# Nanobody swaps on the helix and loop face of acyl carrier protein

The nanobody covers a largely greasy face of its target, where hydrophobic side chains from helices and loops lie among a few acidic ones. The target is acyl carrier protein from the Bacteroidota/Chlorobiota group, a small protein that carries growing acyl chains in fatty acid synthesis. All structures and binding effects described here, however plausible, are computed, not measured.

Target sequence: MSTIINRDSLLELLSTRLQLLEIEKGDVDTEQSLFEQGILDSLSFLEFAVEIEGKYDIELDFSELEPTEFNSIEKLSKIIENAN

Starting nanobody: DVQLVESGGGLVQPGGSLRLSCAASGRTFSDGLVGWFRQAPGKAREFVVAIDGDGRTVDAVSLEGRFTISRDNAKNTVYLQINSLRPEDTAVYYCASLTADYDDDEDGYTLEIYWGQGTLVTVSS

Structure prediction before any mutation:
């Protein structure tokens, strides 16, 4: 499924941050909030969002996204799929 | 809840500069993260730049460093300096307060965005 490809790509975008946090890619729960896992905070989420927009050549519409719609790898991969 | 009021928008010529202000009243910014976003008619509301309480900044790569955010904690105000203005910068500019909150009912942390009312910037020759 295309979701698997986007999950791997999103995990790769996080790789530098995961290394700093000493978290293995395989230990990331793709369905749990990245905030709950301690992987992102508000600032680093915006950094990640900018990286996503650049990598996938998309524009995220922050006026239409509910907070819970982009807080996990799985949810972000769905948004990227729908934008492509 | 925080109340955000943007000001400083207006009509400017291409190549000009403009300084926008975002003043907060009521409760202060909860985690100190304030962002600027913009929305042109019929377009997505896109991220421009943000600053946290420690002065760390993140900006959108597509804006080529023309946008500079700064913070005056004594006035509880954040500024956006826009230089080398282009017609494609025409948009309503929104200030926003961003916090990550734990919500027991939602089973985890969520990102909350509190929007201001916006200020219009028009770049036209």
């Amino acid at each position: 499924m295309s979701t698997i490809i986007n999950r791997d790509s999103l995990l790769e975008l996080l790789s530098t941050r995961l290394q700093l946090l000493e978290i293995e890619k395989g230990d990331v729960d793709t369905e749990q909030s990245l905030f709950e896992q301690g992987i992102l905070d508000s600032l680093s989420f915006l950094e990640f969002a900018v990286e996503i927009e650049g990598k996938y050549d998309i524009e995220l519409d922050f006026s239409e996204l509910e907070p819970t719609e982009f807080n996990s790898i799985e949810k972000l991969s769905k948004i990227i799929e729908n934008a492509n | 809840d925080v109340q955000l009021v943007e000001s400083g928008g207006g009509l400017v010529q291409p190549g000009g500069s403009l300084r926008l202000s975002c003043a907060a009243s009521g409760r202060t910014f909860s985690d100190g993260l304030v962002g600027w976003f913009r929305q042109a008619p019929g377009k997505a509301r896109e991220f421009v730049v943000a600053i946290d309480g420690d002065g760390r900044t993140v900006d959108a790569v597509s804006l080529e460093g023309r946008f500079t955010i700064s913070r005056d904690n004594a006035k509880n105000t954040v500024y956006l300096q826009i230089n080398s203005l282009r017609p494609e910068d025409t948009a309503v500019y929104y200030c926003a307060s961003l916090t990550a909150d734990y919500d027991d009912d939602e089973d985890g942390y969520t990102l909350e965005i509190y929007w201001g009312q916006g200020t219009l910037v028009t770049v036209s020759s």

Numbering is sequential along each chain, not an antibody scheme. In the starting model, CDR3 does much of the work: binder Leu111 lies against target Phe35, Ser42 and Phe45, binder Leu98 meets target Leu46, and binder Ala100 and Tyr109 both touch target Phe35. CDR1 and CDR2 cover target Leu43 through binder Leu33, Arg56 and Val58. Framework residues reach the loop at target Asp61, Phe62 and Ser63.

Each mutant below was built on the running best, meaning the most favored design up to that point.

## A50G and L111T

The A50G and L111T double mutant was strongly disfavored by the calculation, so the starting design remained the running best. Binder Ala50, in CDR2, had only grazed target Leu46, while Leu111 in CDR3 had packed against target Phe35, Ser42 and Phe45. The mutant gave no trustworthy placement on the target. Thr is smaller and more polar than Leu, which probably suits the two Phe rings less well.

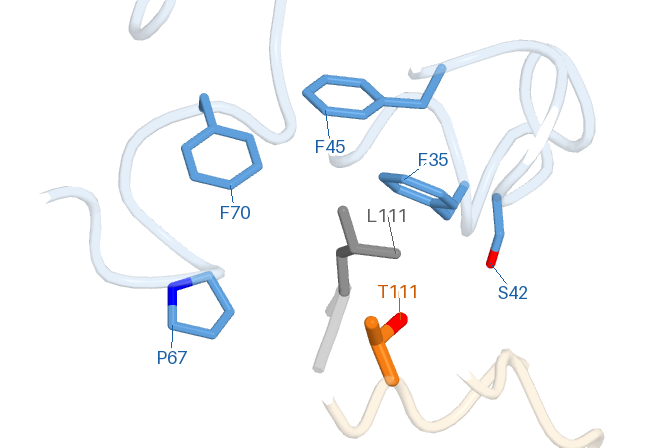
Close-up of L111T on the earlier design's pose, with the old side chain gray, the new one orange and target Phe35, Ser42, Phe45, Pro67 and Phe70 blue. Throughout, dashed lines are the polar contacts of just the one model drawn; a bond that most other predictions lack is treated as absent in the text.

## D31E, A50M and T99K

Together, D31E, A50M and T99K were predicted to be very harmful, and the running best was kept. None of the three positions had carried much: binder Asp31 (CDR1) had no steady contact, Ala50 grazed target Leu46, and Thr99 (CDR3) grazed target Ser42. The model could not place this mutant reliably. Met is much bulkier than Ala, which may have crowded position 50, but the contacts do not single out a culprit.

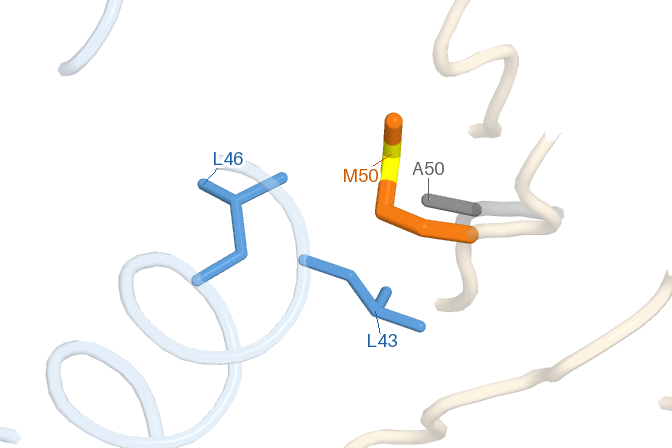
Close-up of A50M beside target Leu43 and Leu46.

## L33F, R56K and L111D

Predicted binding was greatly reduced by L33F, R56K and L111D in combination, leaving the running best in place. Binder Leu33 had packed on target Ser42 and Leu43, Arg56 on target Leu43, and Leu111 on target Phe35, Ser42 and Phe45. No dependable pose emerged. A likely contributor is L111D, which puts a negative charge among hydrophobic rings.

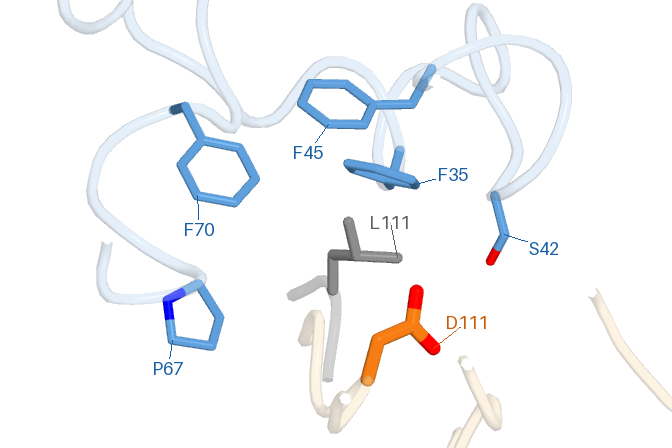
Close-up of L111D on the earlier design's pose, with target Phe35, Ser42, Phe45, Pro67 and Phe70.

## L33V and R56D

The L33V and R56D mutant was favored by the calculation and became the running best. Binder Val33 kept its predecessor's packing on target Ser42 and Leu43. Asp56 touched target Leu43 only lightly, where Arg56 had packed on it, but binder Asp52 now packed there too. Val preserves a nonpolar contact with Leu43; beyond that, the contacts do not clearly explain the gain.

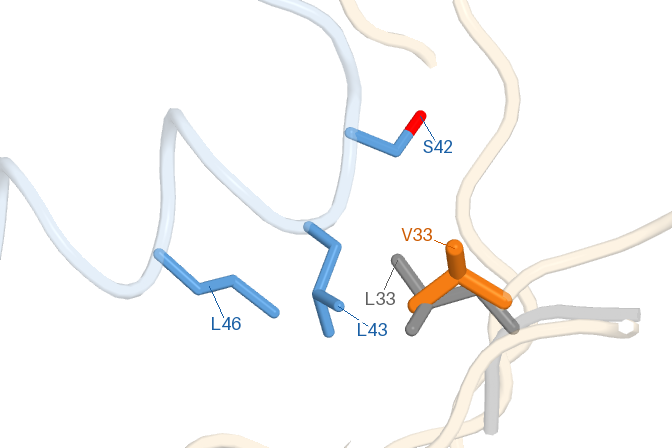
Close-up of L33V beside target Ser42, Leu43 and Leu46.

## D59E, A100I and Y109G

Carrying D59E, A100I and Y109G together was expected to enhance affinity, and this mutant became the running best. Binder Glu59 (CDR2) grazed target Val50 just as Asp59 had. Ile100 still packed on target Phe35 but lost the backbone hydrogen bond to target Ser42. Gly109 gave up Tyr109's packing on target Phe35 and Glu36, yet its backbone now bonded to both target Ser33 and Asn71. Binder Tyr102 also gained packing on Phe35. The larger nonpolar Ile probably suits that ring, though the three swaps cannot be separated.

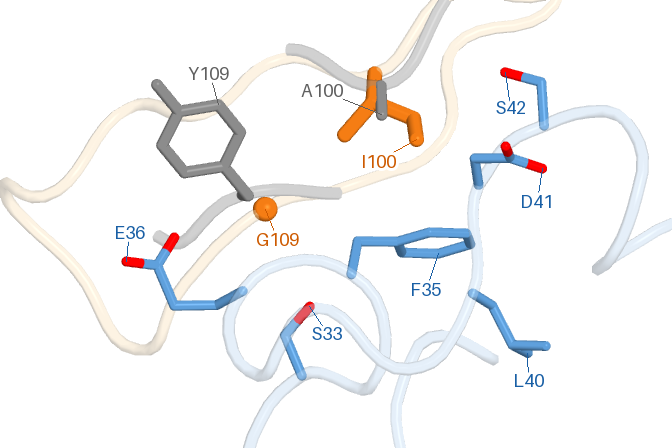
Close-up of Y109G and A100I, with target Ser33, Phe35, Glu36, Leu40, Asp41 and Ser42.

## G108L and G109V

Swapping neighboring glycines, G108L and G109V, was predicted to be severely harmful, and the running best did not change. Binder Gly108 had grazed target Ser33 and Glu36, while the backbone of Gly109 had bonded to target Ser33 and Asn71. The mutant had no reliable pose. Two bulkier side chains may crowd this stretch of CDR3, although the two effects are not separable.

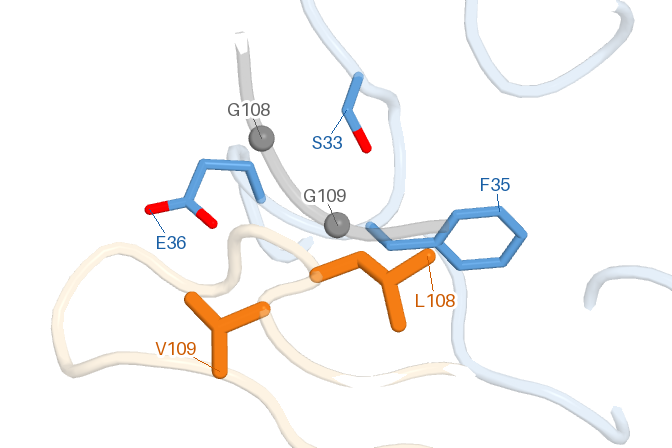
Close-up of G108L and G109V on the earlier design's pose, with target Ser33, Phe35 and Glu36.

## V33R, G108L and I113V

The calculation disfavored V33R, G108L and I113V by a wide margin, so the running best stood. Binder Val33 had packed on target Ser42 and Leu43; Gly108 had grazed target Ser33 and Glu36, and Ile113 target Phe62. Again the binder could not be placed with confidence. A charged Arg is probably a poor partner for Leu43, but the other swaps may share the blame.

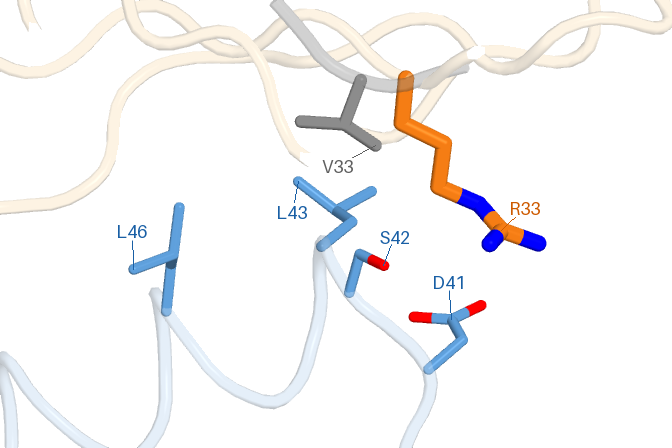
Close-up of V33R beside target Asp41, Ser42, Leu43 and Leu46.

## Y102F and G109D

Affinity was expected to fall with Y102F and G109D, and the running best was retained. Binder Phe102 lost Tyr102's packing on target Phe35. Asp109 kept both backbone hydrogen bonds, to target Ser33 and Asn71, and added packing on target Phe35 and Glu36. That places one negative charge near another, a plausible cost.

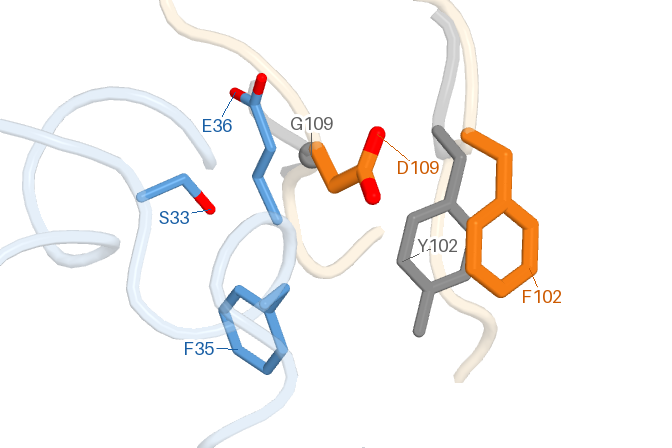
Close-up of G109D and Y102F beside target Ser33, Phe35 and Glu36.

## V58T, D104F and G109R

With V58T, D104F and G109R, predicted binding was drastically reduced, and the running best carried on. Binder Val58 had packed on target Leu43 and Glu47, Gly109 had supplied its two backbone hydrogen bonds, and Asp104 had no steady contact. The mutant's placement was not dependable. Thr is more polar than Val and may suit Leu43 less, but nothing here isolates it.

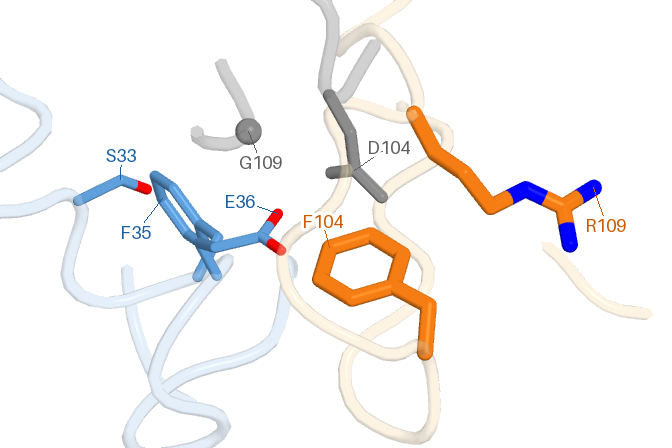
Close-up of G109R and D104F on the earlier design's pose, with target Ser33, Phe35 and Glu36.

## A50G, I100V and Y102I

The A50G, I100V and Y102I mutant was predicted to be highly harmful, so the running best was unchanged. Binder Ile100 and Tyr102 had both packed on target Phe35, while Ala50 had grazed target Leu43 and Leu46. No firm pose was found. The smaller Val and the nonaromatic Ile may together offer Phe35 less.

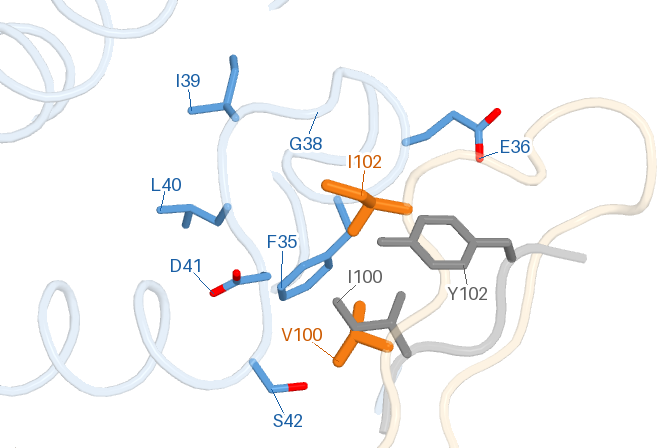
Close-up of I100V and Y102I on the earlier design's pose, with target residues from Phe35 to Ser42.

## T99P and G109S

T99P with G109S was expected to reduce affinity severely, and the running best held. The whole binder shifted. Pro99 lost the light touch on target Ser42, and Ser109 merely grazed target Pro67, without the backbone bonds to Ser33 and Asn71. Binder Tyr102 and Leu111 gained packing on Pro67 as Thr110 lost it, and Ile100 came away from target Phe35. Losing that nonpolar contact probably hurt.

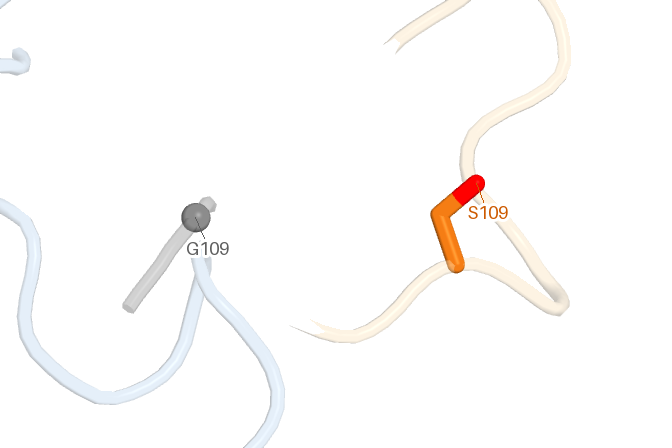
Close-up of G109S in the shifted pose, where no target residue is near enough to be drawn.

## T99L, L111Y and I113V

Predicted binding was much reduced by T99L, L111Y and I113V, which left the running best as it was. Binder Leu111 had packed on target Phe35, Ser42, Phe45 and Phe70; Tyr111 packed only on target Pro67. Val113 also moved onto Pro67, and Leu99 had no steady contact. Backbone hydrogen bonds from binder Arg45 to target Asp61 and from Gly109 to Ser33 disappeared. Tyr is larger and more polar than Leu, so it probably fits the Phe cluster less well.

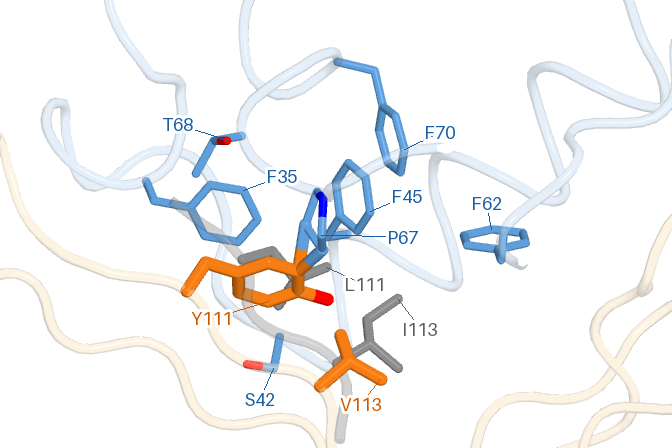
Close-up of L111Y and I113V, with target Phe35, Ser42, Phe45, Phe62, Pro67, Thr68 and Phe70.

## V58K and T110V

V58K and T110V made a mutant strongly disfavored by the calculation, and the running best stayed put. Binder Val58 had packed on target Leu43 and Glu47, and Thr110 on target Pro67 and Thr68. The model gave no credible pose. Lys could attract Glu47, but its charge probably sits badly against Leu43.

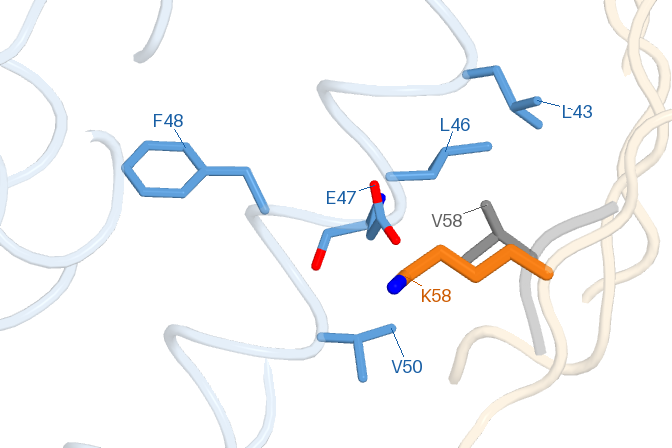
Close-up of V58K on the earlier design's pose, with target Leu43, Leu46, Glu47, Phe48 and Val50.

## D56W and L98F

The D56W and L98F swaps were predicted to be harmless but no help: binding was essentially unchanged, and the mutant was not carried forward. Binder Trp56 grazed target Leu43 much as Asp56 had. Phe98 packed on target Ser42 and Leu46, but lost Leu98's backbone hydrogen bond to Ser42. Its larger nonpolar surface may have offset that loss.

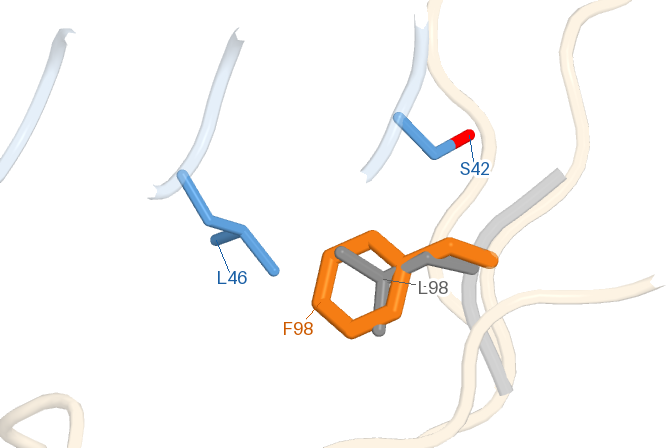
Close-up of L98F beside target Ser42 and Leu46.

## A50L, D107T and L111I

A50L, D107T and L111I together were predicted to be extremely harmful, and the running best was kept. Binder Ala50 had grazed target Leu43 and Leu46, Asp107 had grazed target Ser33, and Leu111 had packed on the Phe cluster. No trustworthy pose resulted. Ile is as nonpolar as Leu and similar in size, so the contacts leave this result unexplained.

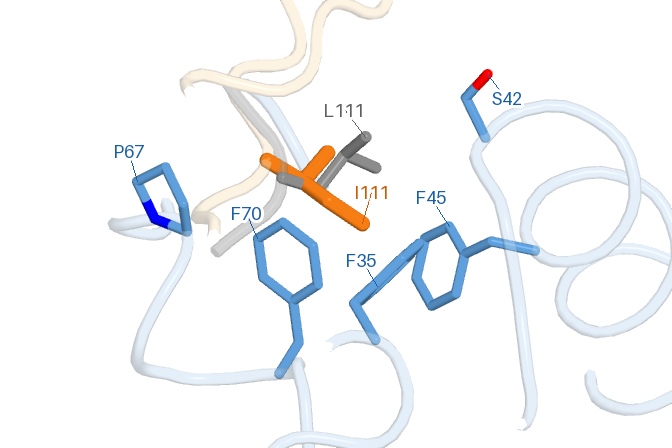
Close-up of L111I, with target Phe35, Ser42, Phe45, Pro67 and Phe70.

## D56K, I100G and Y102T

The D56K, I100G and Y102T mutant was disfavored by the calculation, and the running best remained. Binder Lys56 did pack on target Leu43. However, Gly100 only grazed target Ser42 and Thr102 had no steady contact, so both lost their packing on target Phe35. Binder Thr110 and Glu112 also left target Pro67. The loss of nonpolar and aromatic surface at Phe35 is a likely reason.

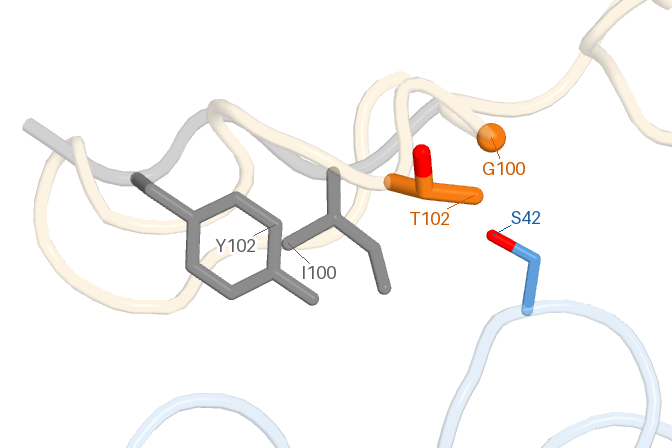
Close-up of I100G and Y102T in the mutant's pose, with target Ser42.

## V34M, D54E and L98F

Predicted binding was improved by V34M, D54E and L98F, and this mutant became the running best. Binder Met34 (CDR1) and Glu54 (CDR2) made no steady target contact, like the residues they replaced. Phe98 kept packing on target Leu46 without the backbone bond to Ser42. In the framework, Phe37 and Phe47 lost packing on target Phe62, while Ala44 gained target Glu59 and Trp115 gained Ser63; in CDR3, Ile113 gained Phe62. These mixed changes do not explain the gain, and L98F cannot be credited alone.

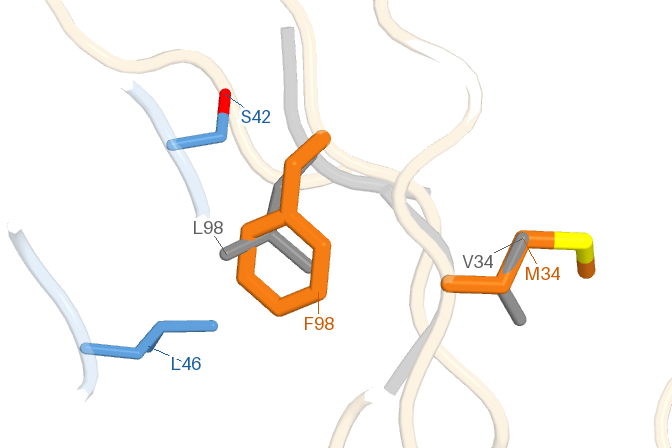
Close-up of L98F and V34M, with target Ser42 and Leu46.

## The final design

That last mutant was the overall best, predicted to bind far better than the starting design.

Final nanobody: DVQLVESGGGLVQPGGSLRLSCAASGRTFSDGVMGWFRQAPGKAREFVVAIDGEGDTVEAVSLEGRFTISRDNAKNTVYLQINSLRPEDTAVYYCASFTIDYDDDEDGGTLEIYWGQGTLVTVSS

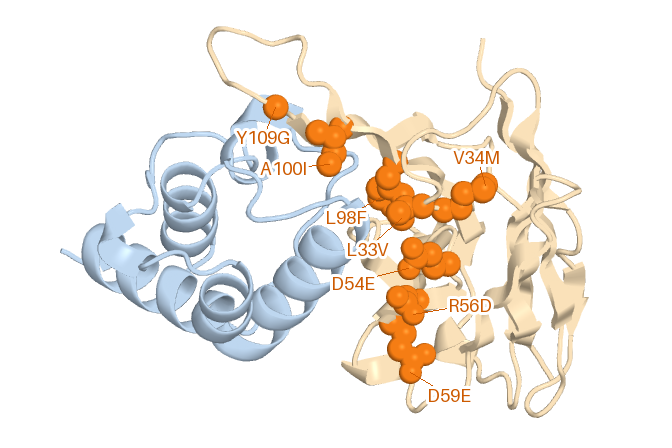
The whole final complex, target pale blue and binder pale orange, with side chains that differ from the start as orange spheres.

## What this target wants from a binder

The predictions favor a nonpolar CDR3 core. Leu111 served target Phe35, Ser42, Phe45 and Phe70, and every set replacing it, with Thr, Asp, Tyr or Ile, fared far worse. Ile100 and Tyr102 suited the area around Phe35 and Glu36, and sets that changed them lost ground. At position 98, Leu and Phe both met Leu46 acceptably.

Gly109 is worth keeping for its backbone hydrogen bonds to target Ser33 and Asn71; sets with Val, Asp, Arg or Ser there all did worse. Nearby, binder Asp107 formed a modelled salt bridge with target Lys75 in the final design.

Over target Leu43, small nonpolar side chains are favored: Val at 33 and Val at 58. Arg at 33 and Lys at 58 appeared only in failing sets, so charge is best avoided there. Position 56 looks more tolerant. Ala50 and Thr99 touched little, yet every set altering either did far worse, so both are best left alone. Because swaps always came in groups, these are leanings, not isolated effects.